# Editing an antibody Fv against a pili assembly chaperone

The target is a pili assembly chaperone from Enterobacteriaceae.

Target sequence: MLPPVQRIDAMMNGQVKVQGLPDINKLPADRESVFYFNVREIPPKSNKPNTLQIALQTRIKLFWRPKALENTSMKSPWQHKVTLIRNGQDFTVNNPTPYYVIISNASAKKGGNPPAGFTPLMMEPKTSAPLNAKMDSVPVLTYINDYGARMPLYFKCTGNNCQVDEEQSRKG

Starting Fv, numbered sequentially along each chain: VH: QVQLQESGPGLVKPSQTLSLTCSFSGFSLTDPNNAVGWIRQPSGKGLEWLAHIWSEDYKDYNPSLKSRLTISKDTSKNQVSLKITSVTAADTAVYFCARLYLIETAFDSWGQGTLVTVSS VL: DIQMTQSTSSLSASVGDRVTITCRASQSIEKKLNWYQQKPGKAVKLLIYWASRLASGVPSRFSGSGSGTDYTLTISSLQQEDFATYFCQQHELYPWTFGQGTKLEIK

Computed backbone of the complex, before any changes:
């Protein structure tokens, strides 16, 4: 795919078509895949000496979902299958699903600030990862759904094993 | 307690298909946190990951060997099988099966291995 | 493919010594690194996962550290039963790959 160049004046919108490259037939049929699309802003040429010009580049994530993973019959979001494992103040986030799970926040209460050092997690299918923050209590996680909405995950723990509290998480 | 045991033919002629079976106990492939994988070690050399299969039948293969590998499971018998087609002397190795546990993302229990020699 | 390099193929040490084994990845692996112990005639044993987490049943003299491309396994006070070959393994990208191994010999 050759990167297109499109000039868009300030305060205007543009559209870019994304074609099915790379070869989709080589992607796994049993899990989601992610691609990155770079949008680079090319500033106009300056006539003035000593003017600083900065080109900005934004990476956009594109998720490809095989037909077999269409969520037409699930009772609840696949993100509700996420589990936590507690080890003192450390937590491990477990994604047993064939879908990506984006964790945008971790906090003691819904809508609270995350601990210092927290960075969002993009959980690949069938992976686990340390929560990159120390927590004194079982966190409330925030995930991003298919529509870009921020949704809570509340947990119930039996010992160190925590599962999503379905009822509380549905209420928001 | 988790236990795995490999079984295989011992000796295979070049160009034939190598078939291996892993029999295990102490865990089930009905739990989505479990997978069984195959790792091999040629004599005096390092370990090479071949493939693994998750309880929900998701499979991952070493791309360099994918055209020759088939992994499958029989959940009711607690067995996982690996087939390697068109074997050569380069496939001579000790073959291990191991549980891949999702929470660690690691092979946390291994069999003792079975030697397979490819010789004419 | 991500190549895992253990620059030392063989290491000699005495019981009681502090031993460090190193592993370098050809690109950043984000702490997705495991350590295994292999002894002749015994099943391979998981020691460390996620670079620093101690596996169940593993003695506390074993520890792991590292980030980015550089990782270490440390045995704080070497014991007779620690004579073995040690492998690192990454799971950042398929194919999952192992280091060549470091054989620890006790003097």

All structures and changes in binding described here are computed predictions, and none has been checked by measurement.

## Trial 1: VH Ile103Ala

Relative to the starting design, VH Ile103Ala is predicted to strengthen the association with the target greatly. In CDR-H3, the isoleucine lies against target Ile85 and Asn94 and makes a backbone hydrogen bond to target Ser128. Alanine keeps only that bond. Meanwhile, VH Tyr58 trades its contact with target Asp30 for contacts with Arg31 and Pro125.

Lost packing does not explain a gain by itself. Isoleucine branches right beside the backbone, which may suit this loop poorly and affect how the rest of the Fv settles. The alanine variant becomes the working design.

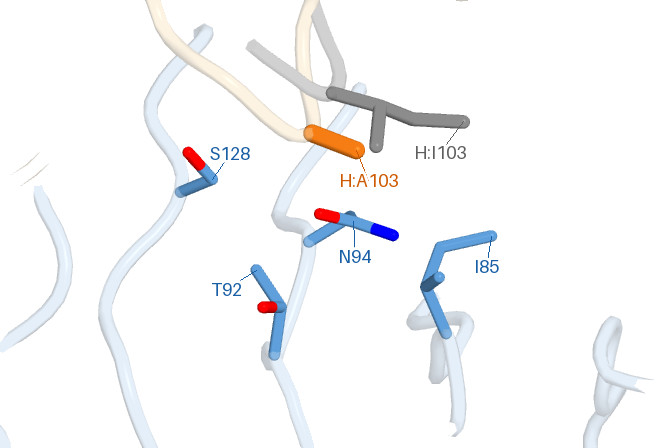
VH Ile103Ala, with the old side chain in gray, the new one in orange, and target Ile85, Thr92, Asn94 and Ser128 in blue. Dashes in these pictures mark polar contacts in a single prediction; the text follows the consensus of the predictions, so the two can differ.

## Trial 2: VL Arg53Lys

The edit is VL Arg53Lys, in CDR-L2, and the predicted outcome for binding is essentially no change. Arginine hydrogen-bonds to target Thr92 and rests against target Pro130. Lysine preserves the positive charge but finds no lasting partner on the target, which suggests that those two contacts contribute little. The working design keeps arginine.

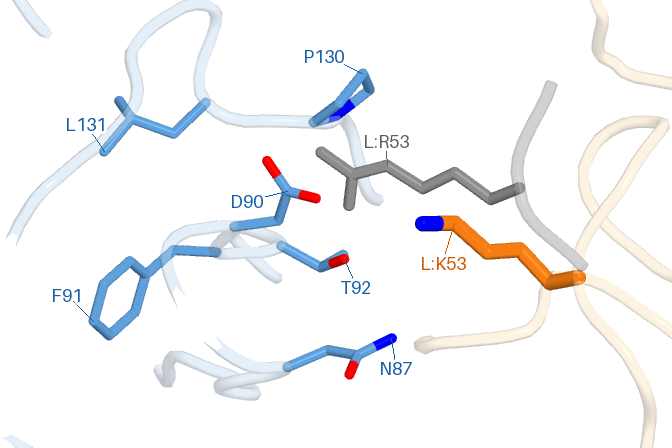
VL Arg53Lys near target Asp90, Phe91, Thr92 and Pro130.

## Trial 3: VH Glu56Gln

With VH Glu56Gln, the modelled complex seems more loosely bound than the working design. This CDR-H2 glutamate forms a salt bridge with target Lys126. Glutamine has nearly the same shape but is neutral, and offers the lysine only a hydrogen bond. VH Tyr58 also returns to target Asp30, giving up Arg31 and Pro125. The likely lesson is that the lysine needs a negatively charged partner here. The edit is dropped.

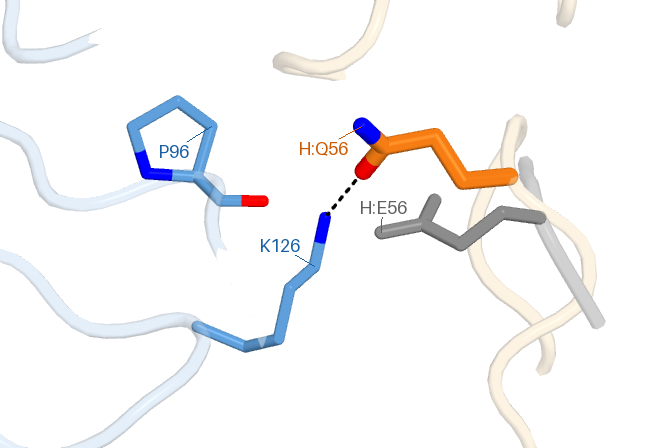
VH Glu56Gln beside target Pro96 and Lys126.

## Trial 4: VH Tyr58Trp

As long as VH Tyr58Trp is included, the Fv is expected to bind less well than the working design. Both rings, in CDR-H2, touch target Arg31, Pro98, Pro125 and Lys126, so the contacts alone do not explain the decline. The larger indole reaches no new partner and may fit this surface less comfortably. Tyrosine stays.

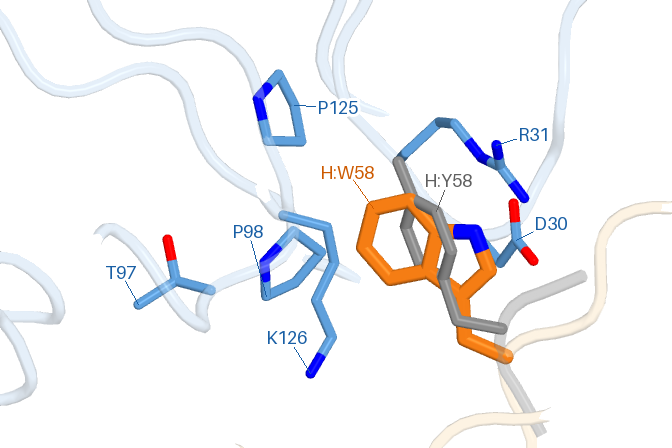
VH Tyr58Trp among target Arg31, Pro98, Pro125 and Lys126.

## Trial 5: VH Trp54Glu

Consider VH Trp54Glu, also in CDR-H2. It is predicted to hurt binding severely. The tryptophan lies against target Lys126, whereas the glutamate variant cannot be placed reliably on the target, leaving its contacts unknown.

An acid near a lysine can look attractive. However, a broad aromatic ring can cover the hydrocarbon stem of a lysine and interact with its charge as well, and glutamate probably cannot replace that surface. Tryptophan is retained.

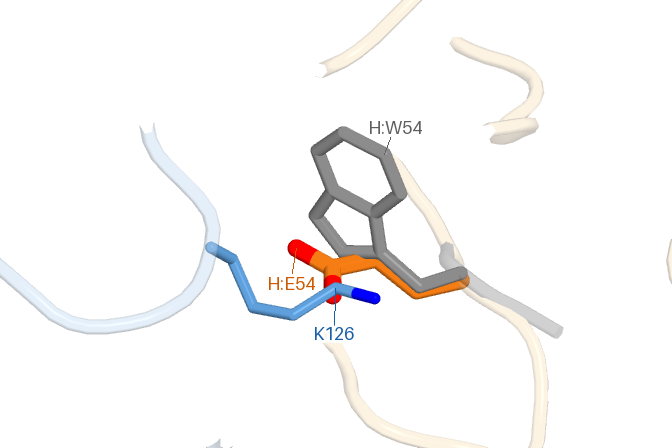
VH Trp54Glu, laid onto the working design's pose, with target Lys126.

## Trial 6: VH Leu102Asp

Relative to the working design, VH Leu102Asp greatly weakens the predicted association. This CDR-H3 leucine nestles among target Asn94, Pro96, Lys126 and Thr127 and makes a backbone hydrogen bond to target Ser128. With aspartate, no dependable arrangement of the complex emerges. Burying a short, charged side chain here would probably sacrifice nonpolar contact and strip water from the carboxylate, a cost the nearby lysine does not appear to repay. Leucine stays.

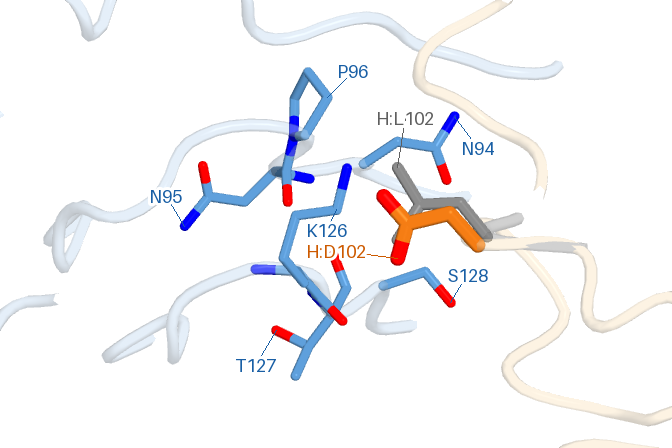
VH Leu102Asp, laid onto the working design's pose, with target Asn94, Pro96, Lys126, Thr127 and Ser128.

## Trial 7: VH Leu102His

The edit is VH Leu102His, and the predicted outcome for binding is a steep decline. Where leucine fits between target Asn94, Pro96, Lys126 and Thr127, histidine leaves the Fv's placement too uncertain to assign contacts. Histidine has comparable bulk and is often neutral, so avoiding a charge seems insufficient. Its flat, polar ring is probably a poor substitute for a branched hydrocarbon. The edit is set aside.

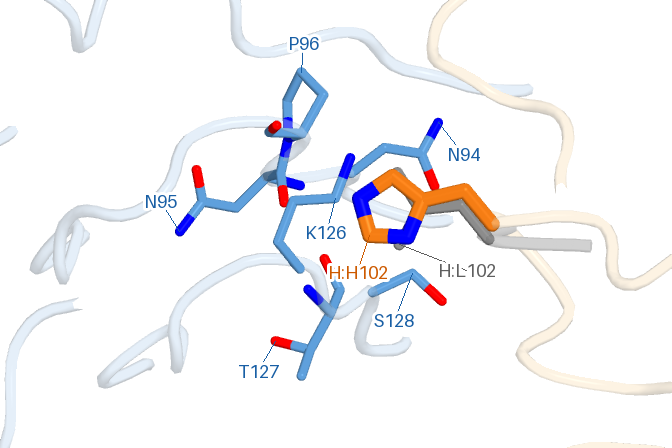
VH Leu102His among target Asn94, Pro96, Lys126, Thr127 and Ser128.

## Trial 8: VH Leu102Asn

With VH Leu102Asn, the modelled complex seems far more loosely bound. Leucine's well-defined contacts again give way to an uncertain binding geometry. Asparagine is uncharged and branches at the same carbon as leucine, but ends in a polar amide. Taken with aspartate and histidine, it points to a need for nonpolar surface at this position. The working design keeps leucine.

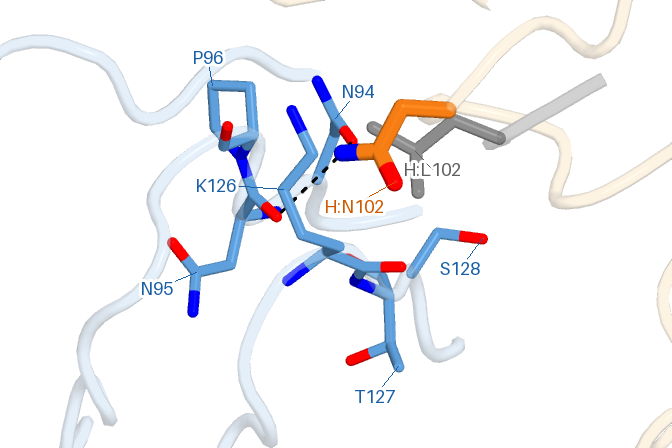
VH Leu102Asn with target Asn94, Pro96, Lys126, Thr127 and Ser128.

## Trial 9: VH Glu56Asp

As long as VH Glu56Asp is included, the Fv is expected to outbind the working design. Aspartate preserves the salt bridge to target Lys126 with a side chain one carbon shorter. Two contacts disappear elsewhere: the backbone hydrogen bond between VH Pro32 and target Lys126, and the packing of VL Arg53 against target Pro130.

No added contact accounts for the gain. The shorter acid may hold its charge in a better place, or lose less freedom on pairing. VH Asp56 joins VH Ala103 in the working design.

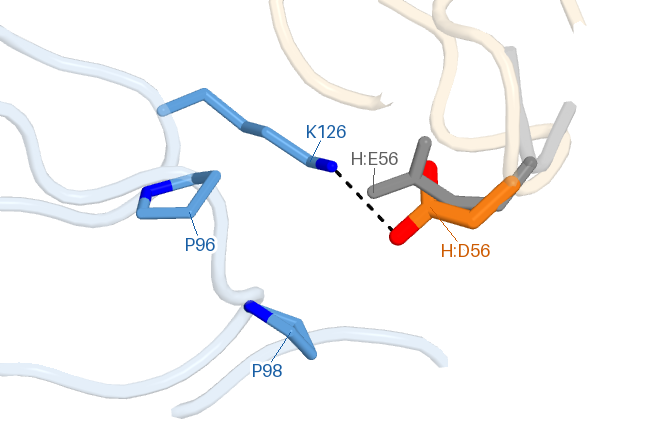
VH Glu56Asp beside target Pro96, Pro98 and Lys126.

## Trial 10: VH Lys59Asp

Consider VH Lys59Asp, a charge reversal in CDR-H2. It leaves predicted binding about where it is. The backbone hydrogen bond to target Arg31 survives, as such bonds often do when a side chain changes. The new acid sits close to the like charge of target Asp30, while VL Arg53 regains contact with target Pro130. Any repulsion appears to be small or offset. Lysine is retained.

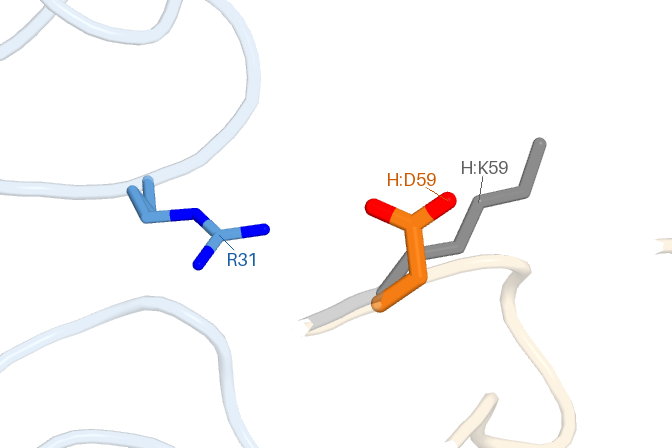
VH Lys59Asp next to target Arg31.

## Trial 11: VH Ala103His

Relative to the working design, VH Ala103His does not appreciably alter the predicted association. Histidine keeps the backbone hydrogen bond to target Ser128 and reaches Ile85 and Asn94, the target residues that the starting isoleucine touches. VL Arg53 also picks up target Pro130.

There is evidently room for a large residue, so size alone is unlikely to be isoleucine's drawback. Filling that room brings no clear benefit, and alanine stays.

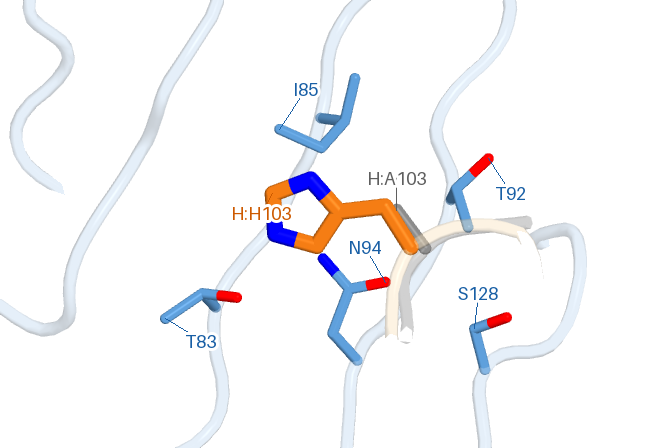
VH Ala103His with target Ile85, Thr92, Asn94 and Ser128.

## Trial 12: VH Tyr58Phe

The edit is VH Tyr58Phe, and the computed outcome for binding is no real change. In the working design, tyrosine hydrogen-bonds to target Arg31. Removing the hydroxyl loses that bond and the contact with target Pro125, but the ring still lies against target Arg31, Pro98 and Lys126. Read alongside the tryptophan variant, this suggests that the fit of the six-membered ring matters more than the hydroxyl. The working design keeps tyrosine.

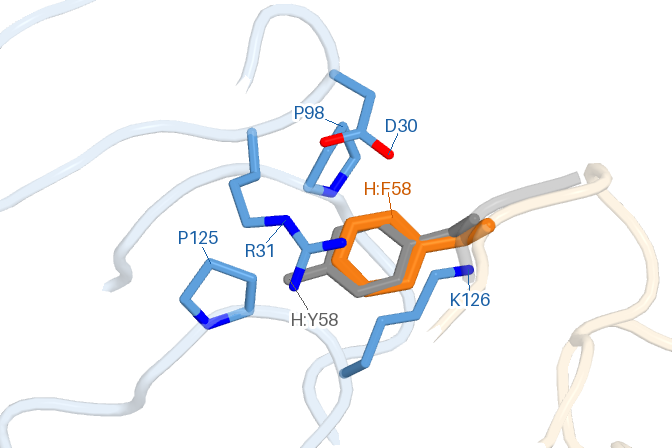
VH Tyr58Phe among target Arg31, Pro98, Pro125 and Lys126.

## Trial 13: VH Ala103Gly

With VH Ala103Gly, the modelled complex seems about as tightly bound as before. Glycine only grazes target Ile85, Thr92, Asn94 and Ser128, and alanine's backbone hydrogen bond to that serine is no longer evident. Glycine, alanine and histidine differ widely in size yet fare alike. None branches at the beta carbon, which fits the idea that isoleucine's shape is the difficulty, without proving it. Alanine is retained.

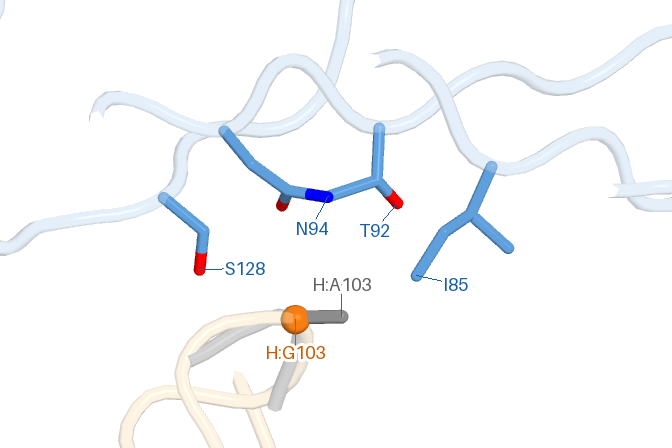
VH Ala103Gly near target Ile85, Thr92, Asn94 and Ser128.

## Trial 14: VL Trp50Asn

As long as VL Trp50Asn is included, predicted binding tracks that of the working design closely. The CDR-L2 tryptophan spreads across target Ser128, Ala129 and Pro130, while asparagine makes no persistent contact. This packing apparently adds little net benefit, in contrast to that of VH Trp54, so a broad contact need not be an important one. The edit is not carried forward.

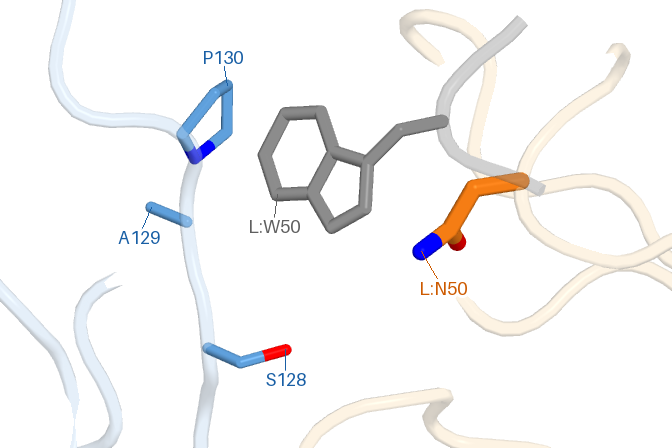
VL Trp50Asn alongside target Ser128, Ala129 and Pro130.

## Trial 15: VH Glu104Met

Consider VH Glu104Met, in CDR-H3. It makes little difference to predicted binding. Glutamate and methionine each merely brush target Ser128. With so little of either side chain engaged, the target probably has little chance to distinguish a charged group from a nonpolar one. Glutamate stays.

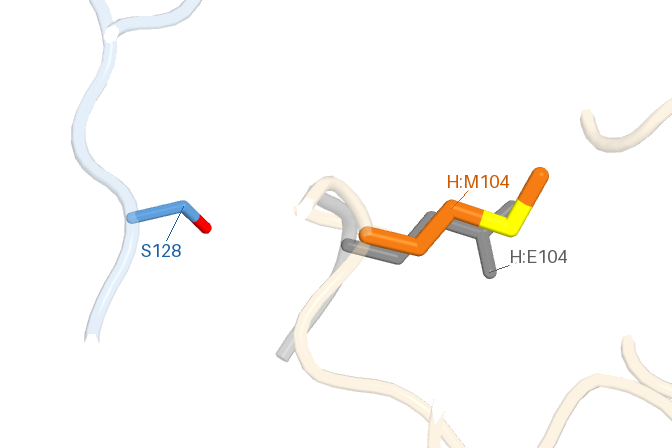
VH Glu104Met near target Ser128.

## Trial 16: VH Thr105Met

Relative to the working design, VH Thr105Met strengthens the predicted association. This CDR-H3 threonine makes hydrogen bonds to target Ser128, including to its backbone. Methionine gives these up and instead lies along target Thr127 and Ser128.

A hydroxyl can bond to water in the unbound state, so its interface bonds may yield little net gain. A flexible, nonpolar side chain plausibly earns more by covering this stretch of strand. VH Met105 enters the working design.

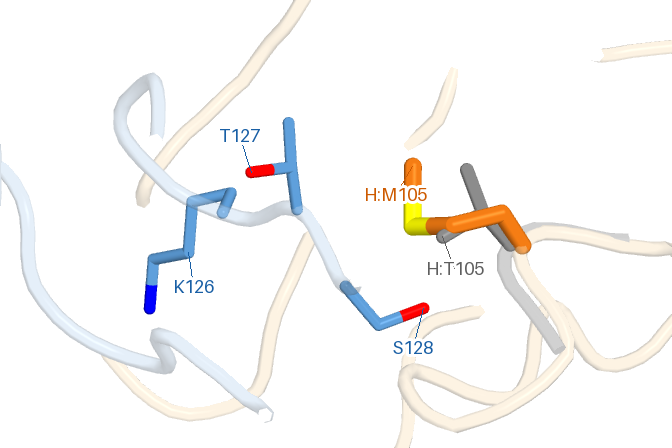
VH Thr105Met beside target Lys126, Thr127 and Ser128.

## Trial 17: VL Arg53Tyr

The edit is VL Arg53Tyr, and predicted binding comes out about the same. Arginine's hydrogen bond to target Thr92 is exchanged for ring contact with target Pro130. Aromatic rings often pair well with proline, but lysine fares similarly without either contact, so this position seems to have little influence. The working design keeps arginine.

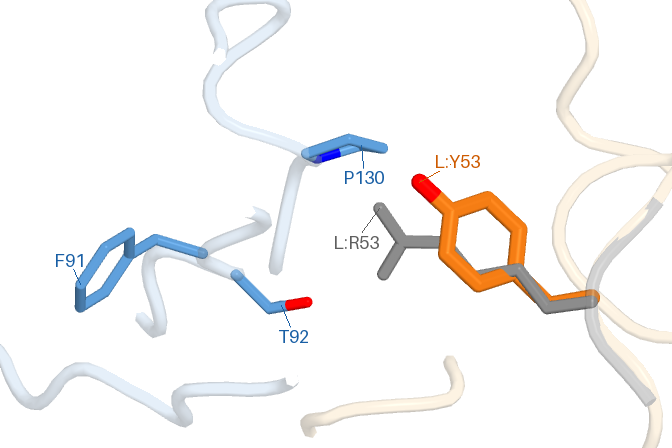
VL Arg53Tyr with target Phe91, Thr92 and Pro130.

## The resulting design and the target's preferences

The best design of the series carries VH Glu56Asp, VH Ile103Ala and VH Thr105Met. It is predicted to bind far better than the starting Fv, and its interface is modelled with confidence.

Final sequence: VH: QVQLQESGPGLVKPSQTLSLTCSFSGFSLTDPNNAVGWIRQPSGKGLEWLAHIWSDDYKDYNPSLKSRLTISKDTSKNQVSLKITSVTAADTAVYFCARLYLAEMAFDSWGQGTLVTVSS VL: DIQMTQSTSSLSASVGDRVTITCRASQSIEKKLNWYQQKPGKAVKLLIYWASRLASGVPSRFSGSGSGTDYTLTISSLQQEDFATYFCQQHELYPWTFGQGTKLEIK

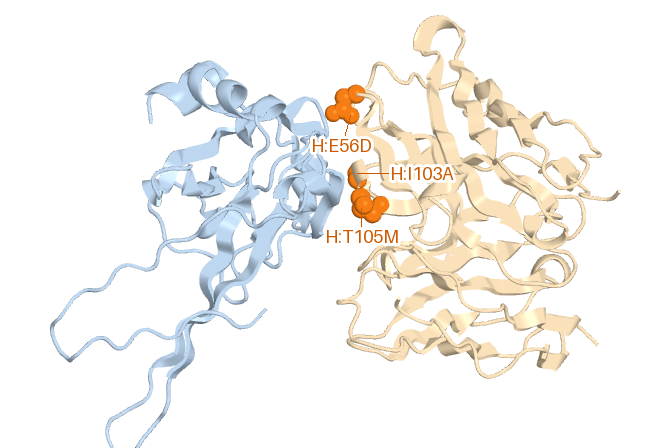
The whole final complex, with the target in pale blue, the Fv in pale orange and the side chains that differ from the start as orange spheres.

The predictions favor an interface carried by CDR-H2 and CDR-H3 and centered on target Lys126 through Ser128. In CDR-H2, they favor surrounding that lysine with tryptophan at VH 54, an acid at VH 56, preferably aspartate, and tyrosine or phenylalanine at VH 58. VH Asp60 adds a modelled salt bridge to target Arg31, although no trial tests its value.

In CDR-H3, they favor leucine at VH 102 and methionine over threonine at VH 105, both offering nonpolar surface to the target strand. Alanine suffices at VH 103, where glycine and histidine do about as well. VH 59, VH 104, VL 50 and VL 53 tolerate the replacements tried.

The choices to avoid, on these predictions, are polar or charged residues at VH 102, glutamate at VH 54 and isoleucine at VH 103, followed by the less costly glutamine at VH 56 and tryptophan at VH 58.